Target, the RNase H type-2 domain of Bacillus velezensis ribonuclease HIII: MSVIGSDEVGTGDYFGPITVACAYADKTKLSLMKELGVKDSKDLKDPQIIEIAKLLIKTIPYSLLVLKNEKYNQMQEKGMSQGKMKALLHNQAISNLLRKMNGVKPEAILIDQFAEPGIYFKHLSGRDIVKEKTFFSTKAESIHLSVAAASIIARYSFLIEMDKLSREAGMTIPKGAGPHVDEAAAKLIINKGEGALRTFTKLHFANTQKAKRLVER

Starting binder, a nanobody numbered sequentially along its chain: EVQLVESGGGLVQPGGSLTLSCAASGSTFSDYNMAWYRQAPGKKRELVAEIFTNDIPYYMDSVKGRFTISRDNAKNSVYLQMNSLRAEDTAVYYCAAIDNIIDSPGSEHWGQGTLVTVSS

Backbone model:
């Protein structure tokens, strides 16, 4: 079965972007993808993600979108929810990949489910929607390797951006949204000023106020 | 407004090389995926290569191993190194800036094109 798989990374991370990737795989590529080590990305450590992704991007058709923090914050401040941002990014990434494929049509499009399908399509009202043969699953990586490949590429892209942010900050920028992320954000404020948060973080997360309180102590 | 200006096209023999350049005006260059497209006489415009905002490249199969795309955000420029050129690479090459920003669905910017002719 030939499938375009689509996945996003970074929506739960205070620091860093949202990345969305989609990838196309048919029967002729499945054995090679397994040989490269493509599997559920949750079972892979960061060095493995980087190694596999570097080979994948040379092997299969894919598309990638990176929503960086400054633009994310502009959209959020205008009232756009993360759910809508994700729907728009998935739809655009899939559309871009279909255009690159020069009329080759997948038998299915499989999106790693982040919202009820009706809500996903409602977010896309007024847009050119890729809807034909489009399916959603919370188990999408276990259903088809194209979703696992998309996850790996999206996570590779996220890691690249986090590394860039760490270099700019002069400190390790952590993943997640836990208390140690609050502490890292407080250190960033001390080192570069409160205005730096706009380009490093998703400002509307509770971590912003927690970090500001830590600095005031 | 944003303008893209291509350069580097010309006449080259099969097996030869050319470097195409695209200079962008505007402070938002780093927010765009950049691409090279080409259009041969009587054919549809087709993607050649793309470089994402994080410098990951993408190549169509017809040019893999022969062409290299790169970008320089400090100079607002994107490049296409074309090696081992073939007659079928003859086309007008277009630079494009693709906006990742989803509330602007028609936000694509195109250059005027530069002609590459591969001929004996």
């Amino acid at each position: 079965m030939s499938v375009i798989g689509s996945d996003e990374v970074g929506t739960g991370d205070y620091f860093g972007p949202i990345t969305v990737a989609c990838a196309y795989a048919d029967k002729t590529k499945l054995s090679l993808m397994k040989e490269l080590g493509v599997k559920d990305s949750k079972d892979l450590k960061d060095p493995q993600i980087i190694e596999i992704a570097k080979l994948l991007i040379k092997t299969i058709p894919y598309s990638l979108l990176v929503l960086k923090n400054e633009k994310y914050n502009q959209m959020q401040e205008k009232g756009m929810s993360q759910g809508k941002m994700k729907a728009l990014l998935h739809n655009q990434a899939i559309s871009n990949l279909l255009r690159k494929m020069n009329g080759v049509k997948p038998e299915a499009i499989l999106i790693d489910q982040f919202a009820e399908p009706g809500i996903y399509f409602k977010h896309l009202s007024g847009r050119d929607i890729v809807k034909e043969k489009t399916f959603f699953s919370t188990k999408a990586e276990s259903i088809h390797l194209s979703v696992a490949a998309a996850s790996i590429i999206a996570r590779y892209s996220f890691l690249i951006e986090m590394d860039k942010l760490s270099r700019e900050a002069g400190m390790t920028i952590p993943k997640g949204a836990g208390p140690h992320v609050d502490e890292a954000a407080a250190k960033l404020i001390i080192n570069k000023g409160e205005g730096a948060l706009r380009t490093f973080t998703k400002l509307h997360f509770a971590n912003t106020q927690k970090a500001k309180r830590l600095v005031e102590r | 407004e944003v303008q893209l200006v291509e350069s580097g096209g010309g006449l080259v023999q099969p097996g030869g090389s050319l470097t195409l350049s695209c200079a962008a005006s505007g402070s938002t260059f780093s927010d765009y995926n950049m691409a090279w497209y080409r259009q041969a006489p009587g054919k549809k415009r087709e993607l050649v290569a793309e470089i994402f905002t994080n410098d990951i490249p993408y190549y169509m199969d017809s040019v893999k191993g022969r062409f290299t795309i790169s970008r320089d955000n400090a100079k607002n420029s994107v490049y296409l190194q074309m090696n081992s050129l073939r007659a079928e690479d003859t086309a007008v090459y277009y630079c494009a800036a693709i906006d990742n920003i989803i509330d602007s669905p028609g936000s694509e910017h195109w250059g005027q094109g530069t002609l590459v002719t591969v001929s004996s």

The site was the target's strand from Tyr62 to Leu67 and the surrounding helices, met mainly by the binder's CDR2 and CDR3. Nothing here was measured; every structure and outcome was predicted. A script made each variant from the best design so far, and edits carried forward only where noted.

The first variant changed CDR2 phenylalanine 52 to leucine. The ring had rested on target Tyr62 and Leu64. My read was a probable large loss in predicted affinity. Leucine reached only Leu64, suggesting that spanning both residues took an aromatic ring.

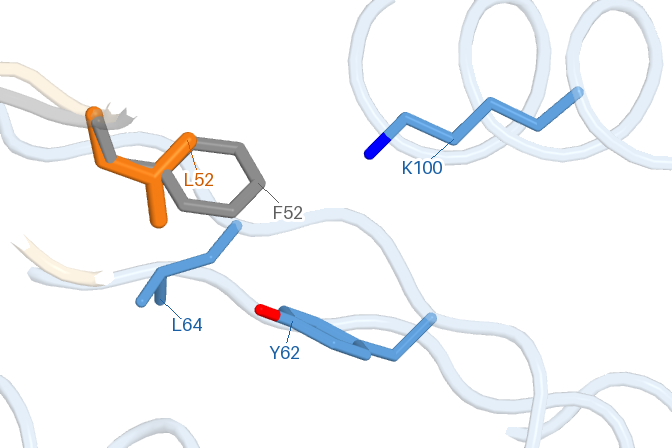
Phenylalanine 52 to leucine, with the old side chain gray, the new one orange, and target Tyr62, Leu64 and Lys100 blue. Each close-up shows one of several predicted models, with close polar atoms joined by dashes; some don't hold up in repeat predictions, and the text doesn't count them.

Phenylalanine 52 to tyrosine came with isoleucine 101 to aspartate, in CDR3. The old residues had touched the target's strand and its Lys71, respectively. Predicted binding increased, and both edits were kept. Tyr52 added hydrogen bonds to target Lys100 and the Leu64 backbone, while Asp101 formed a salt bridge with Lys71. Either could have supplied the gain.

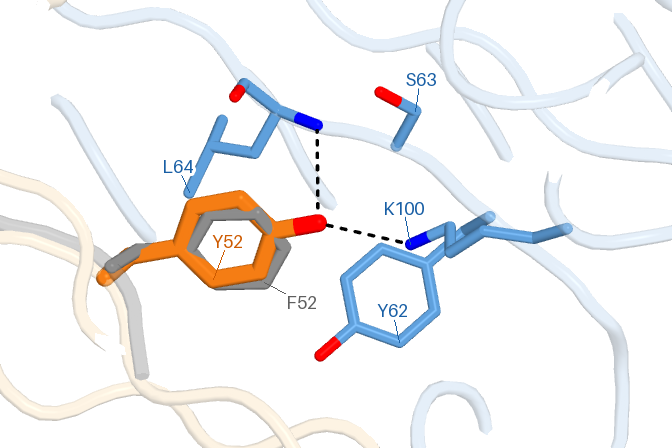
Phenylalanine 52 to tyrosine, beside target Tyr62, Ser63, Leu64 and Lys100.

Proline 105 to tryptophan replaced a CDR3 residue lying against target Arg127. Engagement was predicted to be preserved. Tryptophan reached target Leu65, Leu89 and Gln92, but binder Ile102 lost its backbone hydrogen bond to Arg127, so gains and losses may have cancelled.

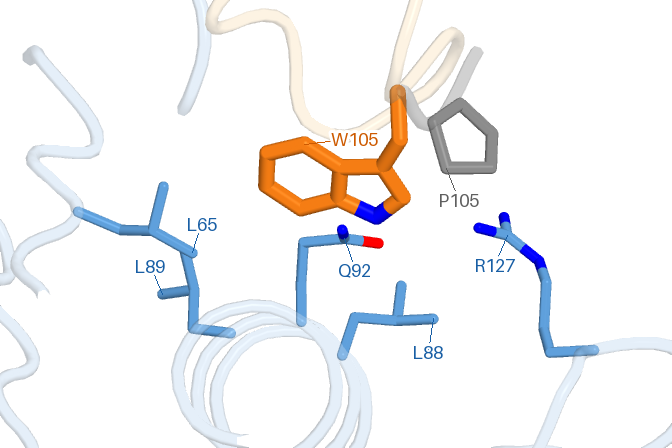
Proline 105 to tryptophan, among target Leu65, Leu89, Gln92 and Arg127.

Tyrosine 58 to phenylalanine was paired with aspartate 103 to isoleucine. In CDR2, Tyr58 had touched target Pro61, Tyr62 and Lys100; in CDR3, Asp103 had touched target Met75. The computed verdict was worse binding. Those contacts all survived, leaving the loss unexplained and neither edit singled out.

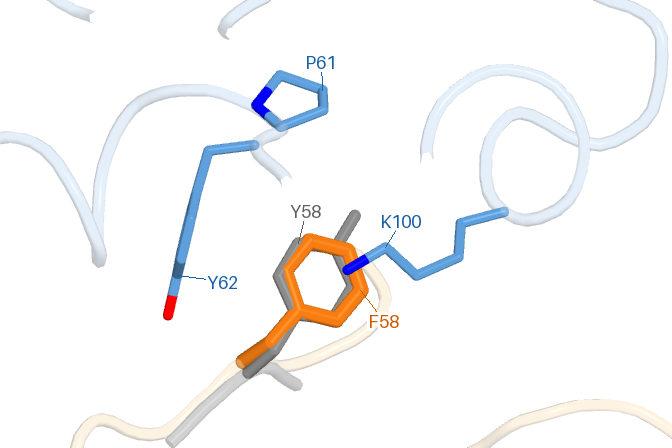
Tyrosine 58 to phenylalanine, beside target Pro61, Tyr62 and Lys100.

Proline 57 to aspartate altered a CDR2 residue whose backbone hydrogen-bonded to target Tyr62. The modelled hold loosened. Aspartate kept that bond, so proline's value may have lain in stiffening the loop.

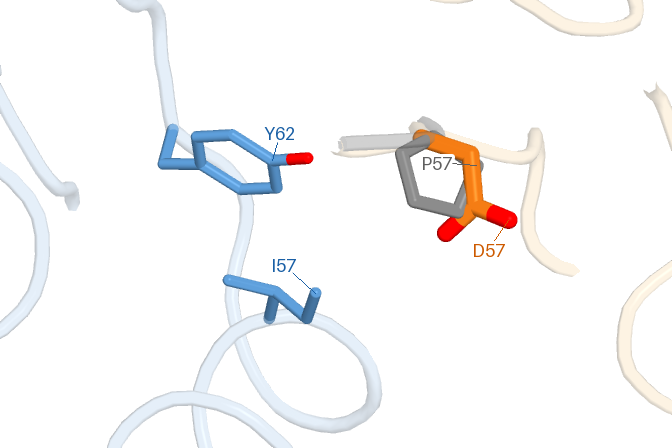
Proline 57 to aspartate, near target Ile57 and Tyr62.

Next came asparagine 54 to histidine, in CDR2. The asparagine had hydrogen-bonded to target Ser157 and Glu161 and leaned on Ile160. The edit compromised predicted affinity. Histidine also touched target Leu64 and Val66 but hydrogen-bonded only to Ser157. Its rigid ring perhaps fitted this helix face less well than an amide.

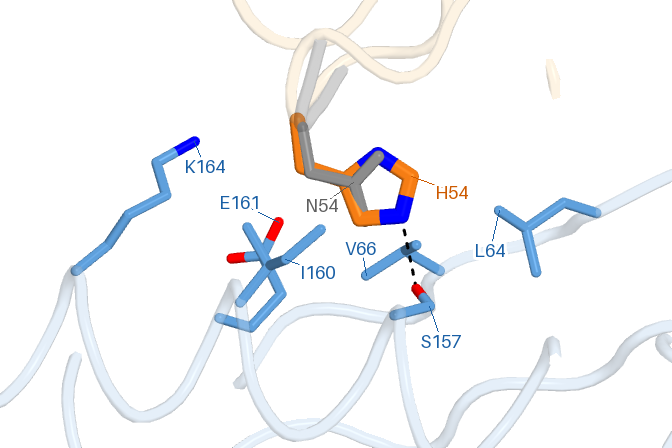
Asparagine 54 to histidine, among target Leu64, Val66, Ser157, Ile160 and Glu161.

Aspartate 101 to serine came with isoleucine 102 to valine. Asp101 had paired with target Lys71, and Ile102 had nestled against target Met75, Leu88 and Leu89. I read the prediction as a slight loss in affinity. Valine kept those hydrophobic contacts and added others, while serine offered Lys71 only a hydrogen bond. The missing charge was a plausible cause, though not isolated.

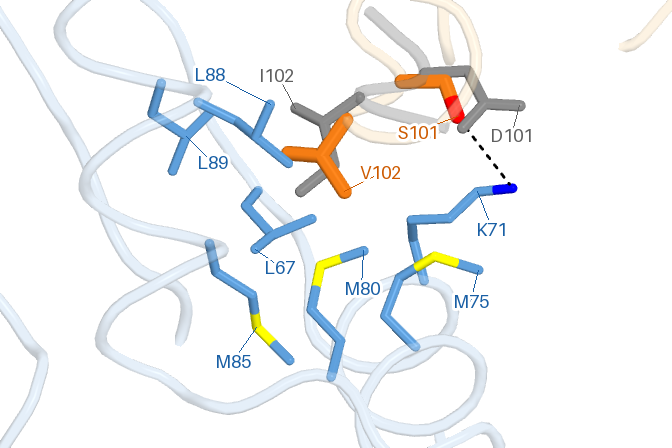
Isoleucine 102 to valine and aspartate 101 to serine, with target Lys71, Met75, Leu88 and Leu89.

Tyrosine 52 to phenylalanine was combined with proline 105 to glycine. Tyr52 had bonded to target Leu64 and Lys100, and Pro105 had touched target Arg127. Computed binding showed no real change. Phenylalanine lost the hydrogen bonds but still covered target Tyr62 and Leu64, and glycine grazed Gln92 and Arg127. The ring seemed sufficient, although the edits could have offset each other.

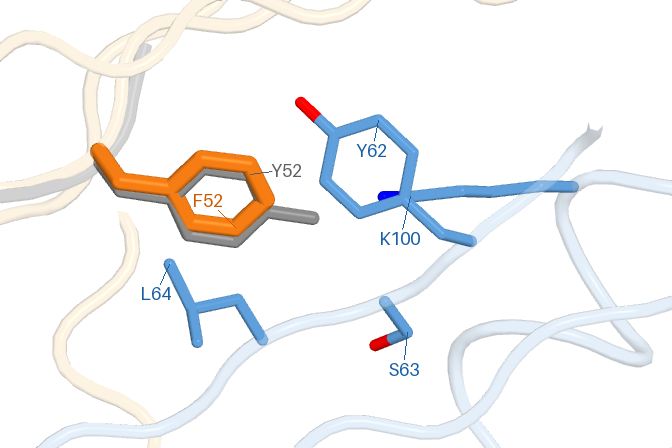
Tyrosine 52 to phenylalanine, beside target Tyr62, Ser63, Leu64 and Lys100.

Serine 107 to threonine changed a CDR3 residue with no lasting target contact. Engagement was expected to stay about the same. Threonine found no partner either, so its extra methyl probably lay outside the interface.

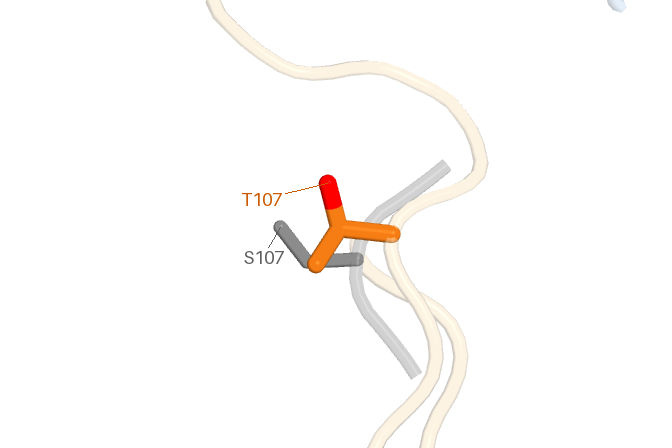
Serine 107 to threonine, with no target residue close enough to draw.

Tyrosine 52 to threonine and asparagine 54 to alanine altered the residues facing the target's strand and its Ser157 helix. The predicted verdict was far worse binding. Threonine touched only target Leu64, and alanine met Ser157 and Ile160 without hydrogen bonds. Losing the ring probably mattered, as with leucine, but alanine may have contributed.

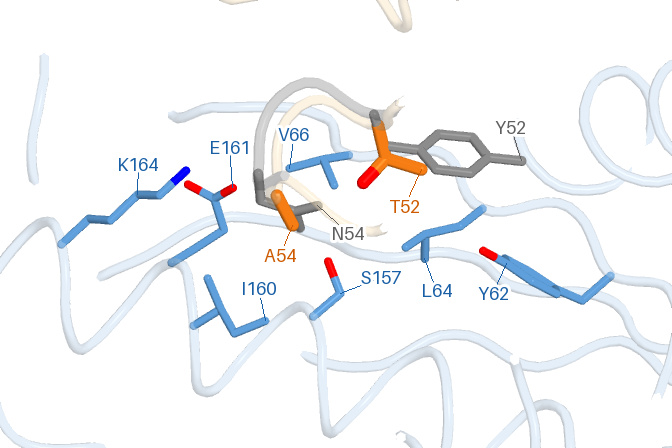
Asparagine 54 to alanine and tyrosine 52 to threonine, with target Tyr62, Leu64, Ser157 and Ile160.

Threonine 53 to tyrosine replaced a CDR2 residue whose backbone bonded to target Lys164. The hold was predicted to loosen. Tyrosine touched target Val66 and Lys68 and hydrogen-bonded to Glu161, but the Lys164 bond vanished and binder Asn54 left target Ile160. The bulk may have displaced the loop.

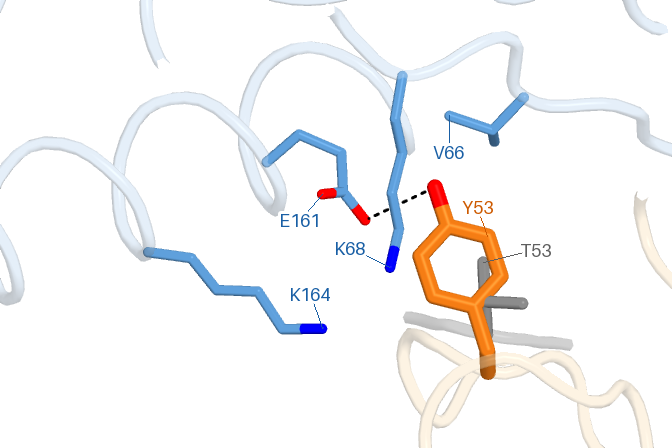
Threonine 53 to tyrosine, among target Val66, Lys68, Glu161 and Lys164.

Glycine 106 to tyrosine changed a CDR3 position that had only brushed target Gln92. The edit boosted predicted affinity and was kept. Tyrosine lay against target Gln92 and Arg99, and binder Asn100 gained a hydrogen bond to target Asn96. A side chain here likely filled vacant space along the helix.

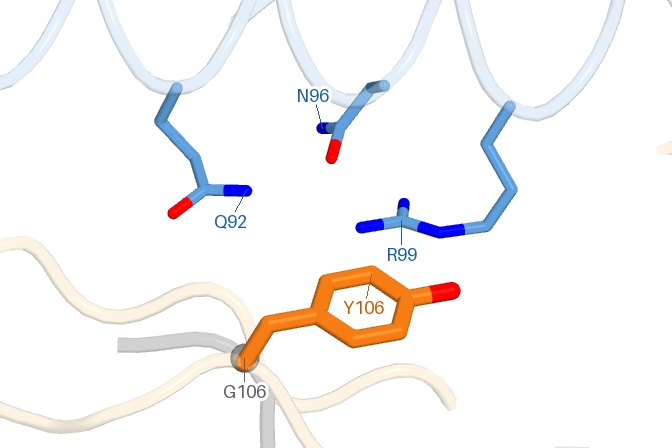
Glycine 106 to tyrosine, beside target Gln92, Asn96 and Arg99.

Tyrosine 52 to phenylalanine was then tried alone, removing the hydroxyl from a residue bonded to target Leu64 and Lys100. My read of the prediction was no real difference. The ring covered target Tyr62, Ser63 and Leu64. The hydroxyl thus looked dispensable, which pointed indirectly to binder Asp101 for the earlier paired gain.

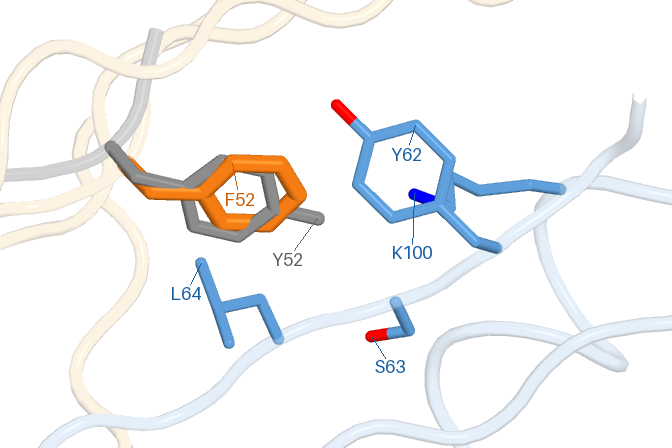
Tyrosine 52 to phenylalanine, with target Tyr62, Ser63, Leu64 and Lys100.

Tyrosine 106 to proline replaced the ring lying on target Gln92 and Arg99. The predicted change in binding was negligible. Proline retained only Gln92, suggesting that covering this residue was enough, or that a stiffer loop compensated.

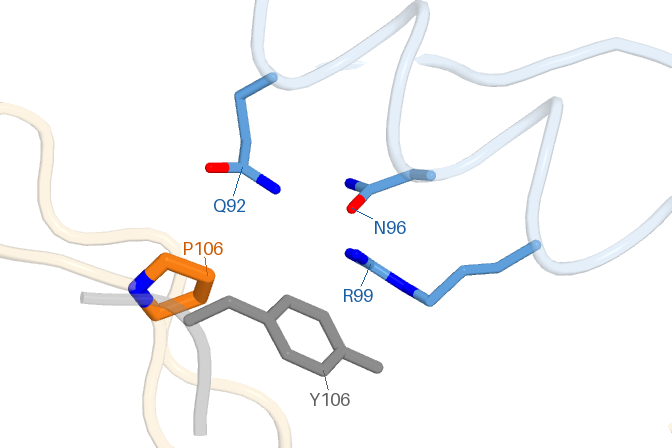
Tyrosine 106 to proline, beside target Gln92, Asn96 and Arg99.

Glutamate 50 to lysine, in CDR2, came with aspartate 103 to phenylalanine. These acids had formed salt bridges with target Lys100 and Lys71, respectively. The computed verdict was much worse binding. The binder could not be placed reliably, so no new contacts could be read. Repulsion between binder Lys50 and target Lys100 was plausible, but could not be separated from the other edit.

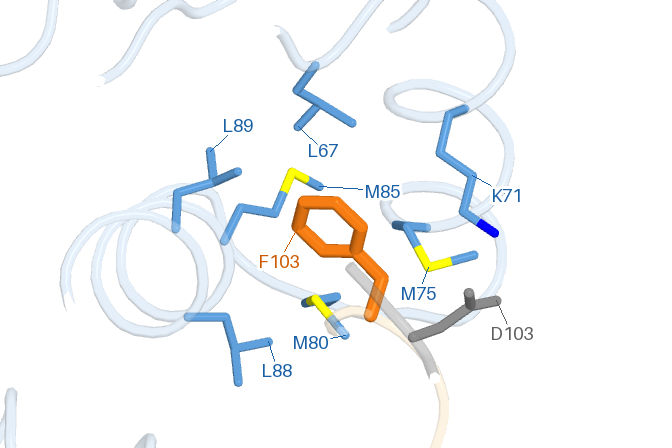
Aspartate 103 to phenylalanine, with target Leu67, Lys71, Met75 and Met80.

Proline 105 to glycine was tried alone, with the proline by now making no consistent target contact. The modelled hold tightened slightly, and the edit was kept. Glycine only skimmed target Arg127, but the backbone of binder Asp103 bonded to that arginine as its bridge to target Lys71 was lost. Binder Tyr106 also gained a hydrogen bond to target Arg99. Flexibility may have let these neighbours settle.

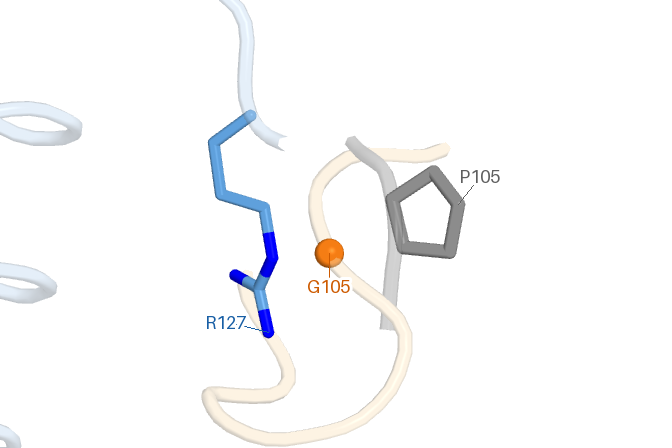
Proline 105 to glycine, near target Arg127.

Asparagine 54 to glutamine lengthened the amide that met target Ser157, Ile160 and Glu161. The edit left predicted affinity about level. Glutamine kept those partners and reached Val66, so either amide seemed to suit this spot.

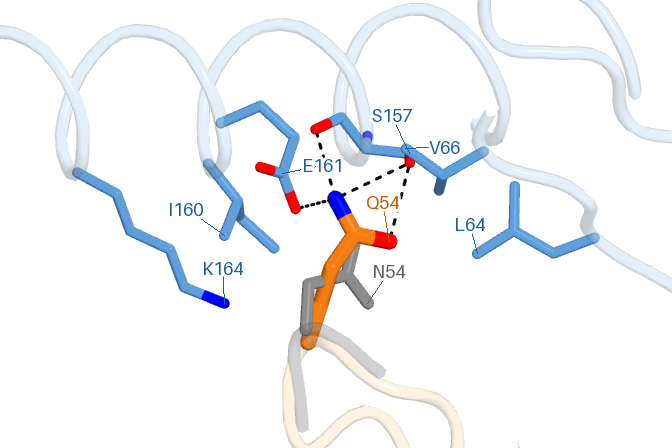
Asparagine 54 to glutamine, among target Val66, Ser157, Ile160 and Glu161.

Glutamate 50 to tyrosine was paired with threonine 53 to glutamate. Glu50 had bridged to target Lys100, while Thr53 now only grazed target Val66 and Lys68. Engagement was predicted to be impaired. Tyrosine touched Lys100 without pairing its charge, and Glu53 made only glancing contacts. The lost bridge seemed the likelier cause, though neither edit was tested alone.

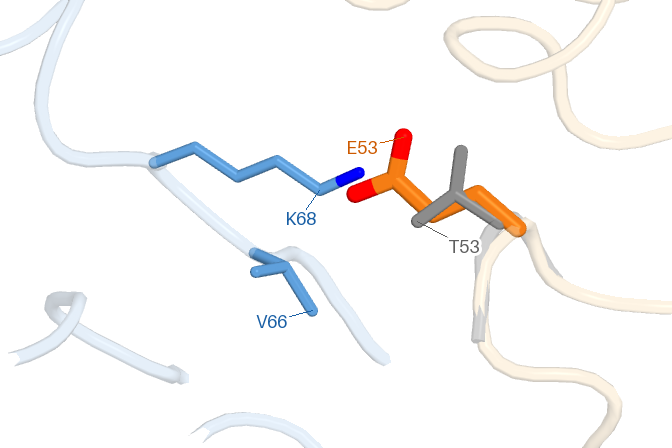
Threonine 53 to glutamate, near target Val66 and Lys68.

Tyrosine 52 to phenylalanine was repeated on the best design so far, where the tyrosine covered target Tyr62 and Leu64 and bonded to Lys100. I read predicted affinity as essentially unchanged. Phenylalanine spanned target Tyr62 to Leu64, again suggesting that the ring did the work.

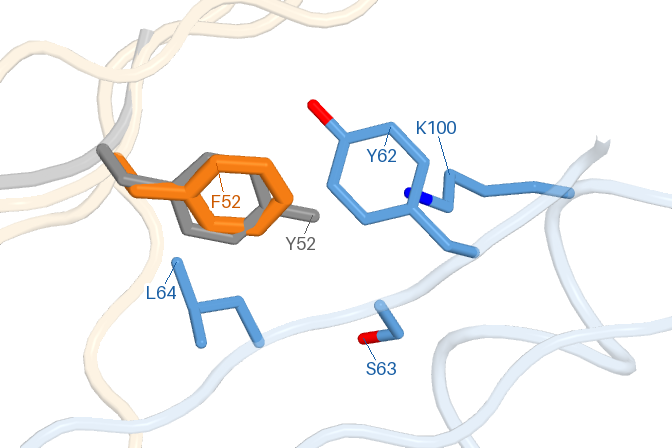
Tyrosine 52 to phenylalanine, against target Tyr62, Ser63, Leu64 and Lys100.

The best design overall carried phenylalanine 52 to tyrosine, isoleucine 101 to aspartate, proline 105 to glycine and glycine 106 to tyrosine. It ranked far above the start in predicted binding, with a confidently modelled interface.

Its sequence: EVQLVESGGGLVQPGGSLTLSCAASGSTFSDYNMAWYRQAPGKKRELVAEIYTNDIPYYMDSVKGRFTISRDNAKNSVYLQMNSLRAEDTAVYYCAAIDNDIDSGYSEHWGQGTLVTVSS

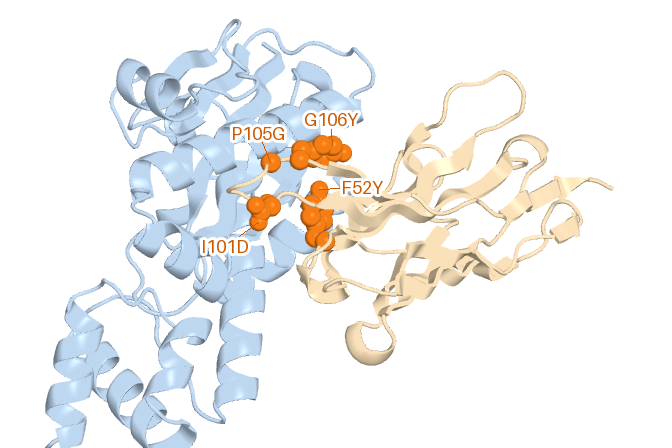
The whole final complex, target pale blue and binder pale orange, with side chains that differ from the start as orange spheres.

In the binder's CDR2, the predictions favored an aromatic ring at 52 over target Tyr62 and Leu64, with tyrosine and phenylalanine serving alike. They also favored an amide at 54 facing target Ser157 and Glu161, and proline at 57. Paired edits gave less certain support to Tyr58 and to acids at 50 and 101, opposite target Lys100 and Lys71.

In CDR3, they favored a hydrophobic residue at 102 against target Met75, Leu88 and Leu89, tyrosine or proline at 106 against target Gln92, and, slightly, glycine at 105 alongside Tyr106. They disfavored smaller nonaromatic residues at 52, tyrosine at 53, histidine at 54, aspartate at 57, and variants that gave up the acids at 50 or 103. Extra contacts from a larger side chain did not by themselves bring better predicted binding.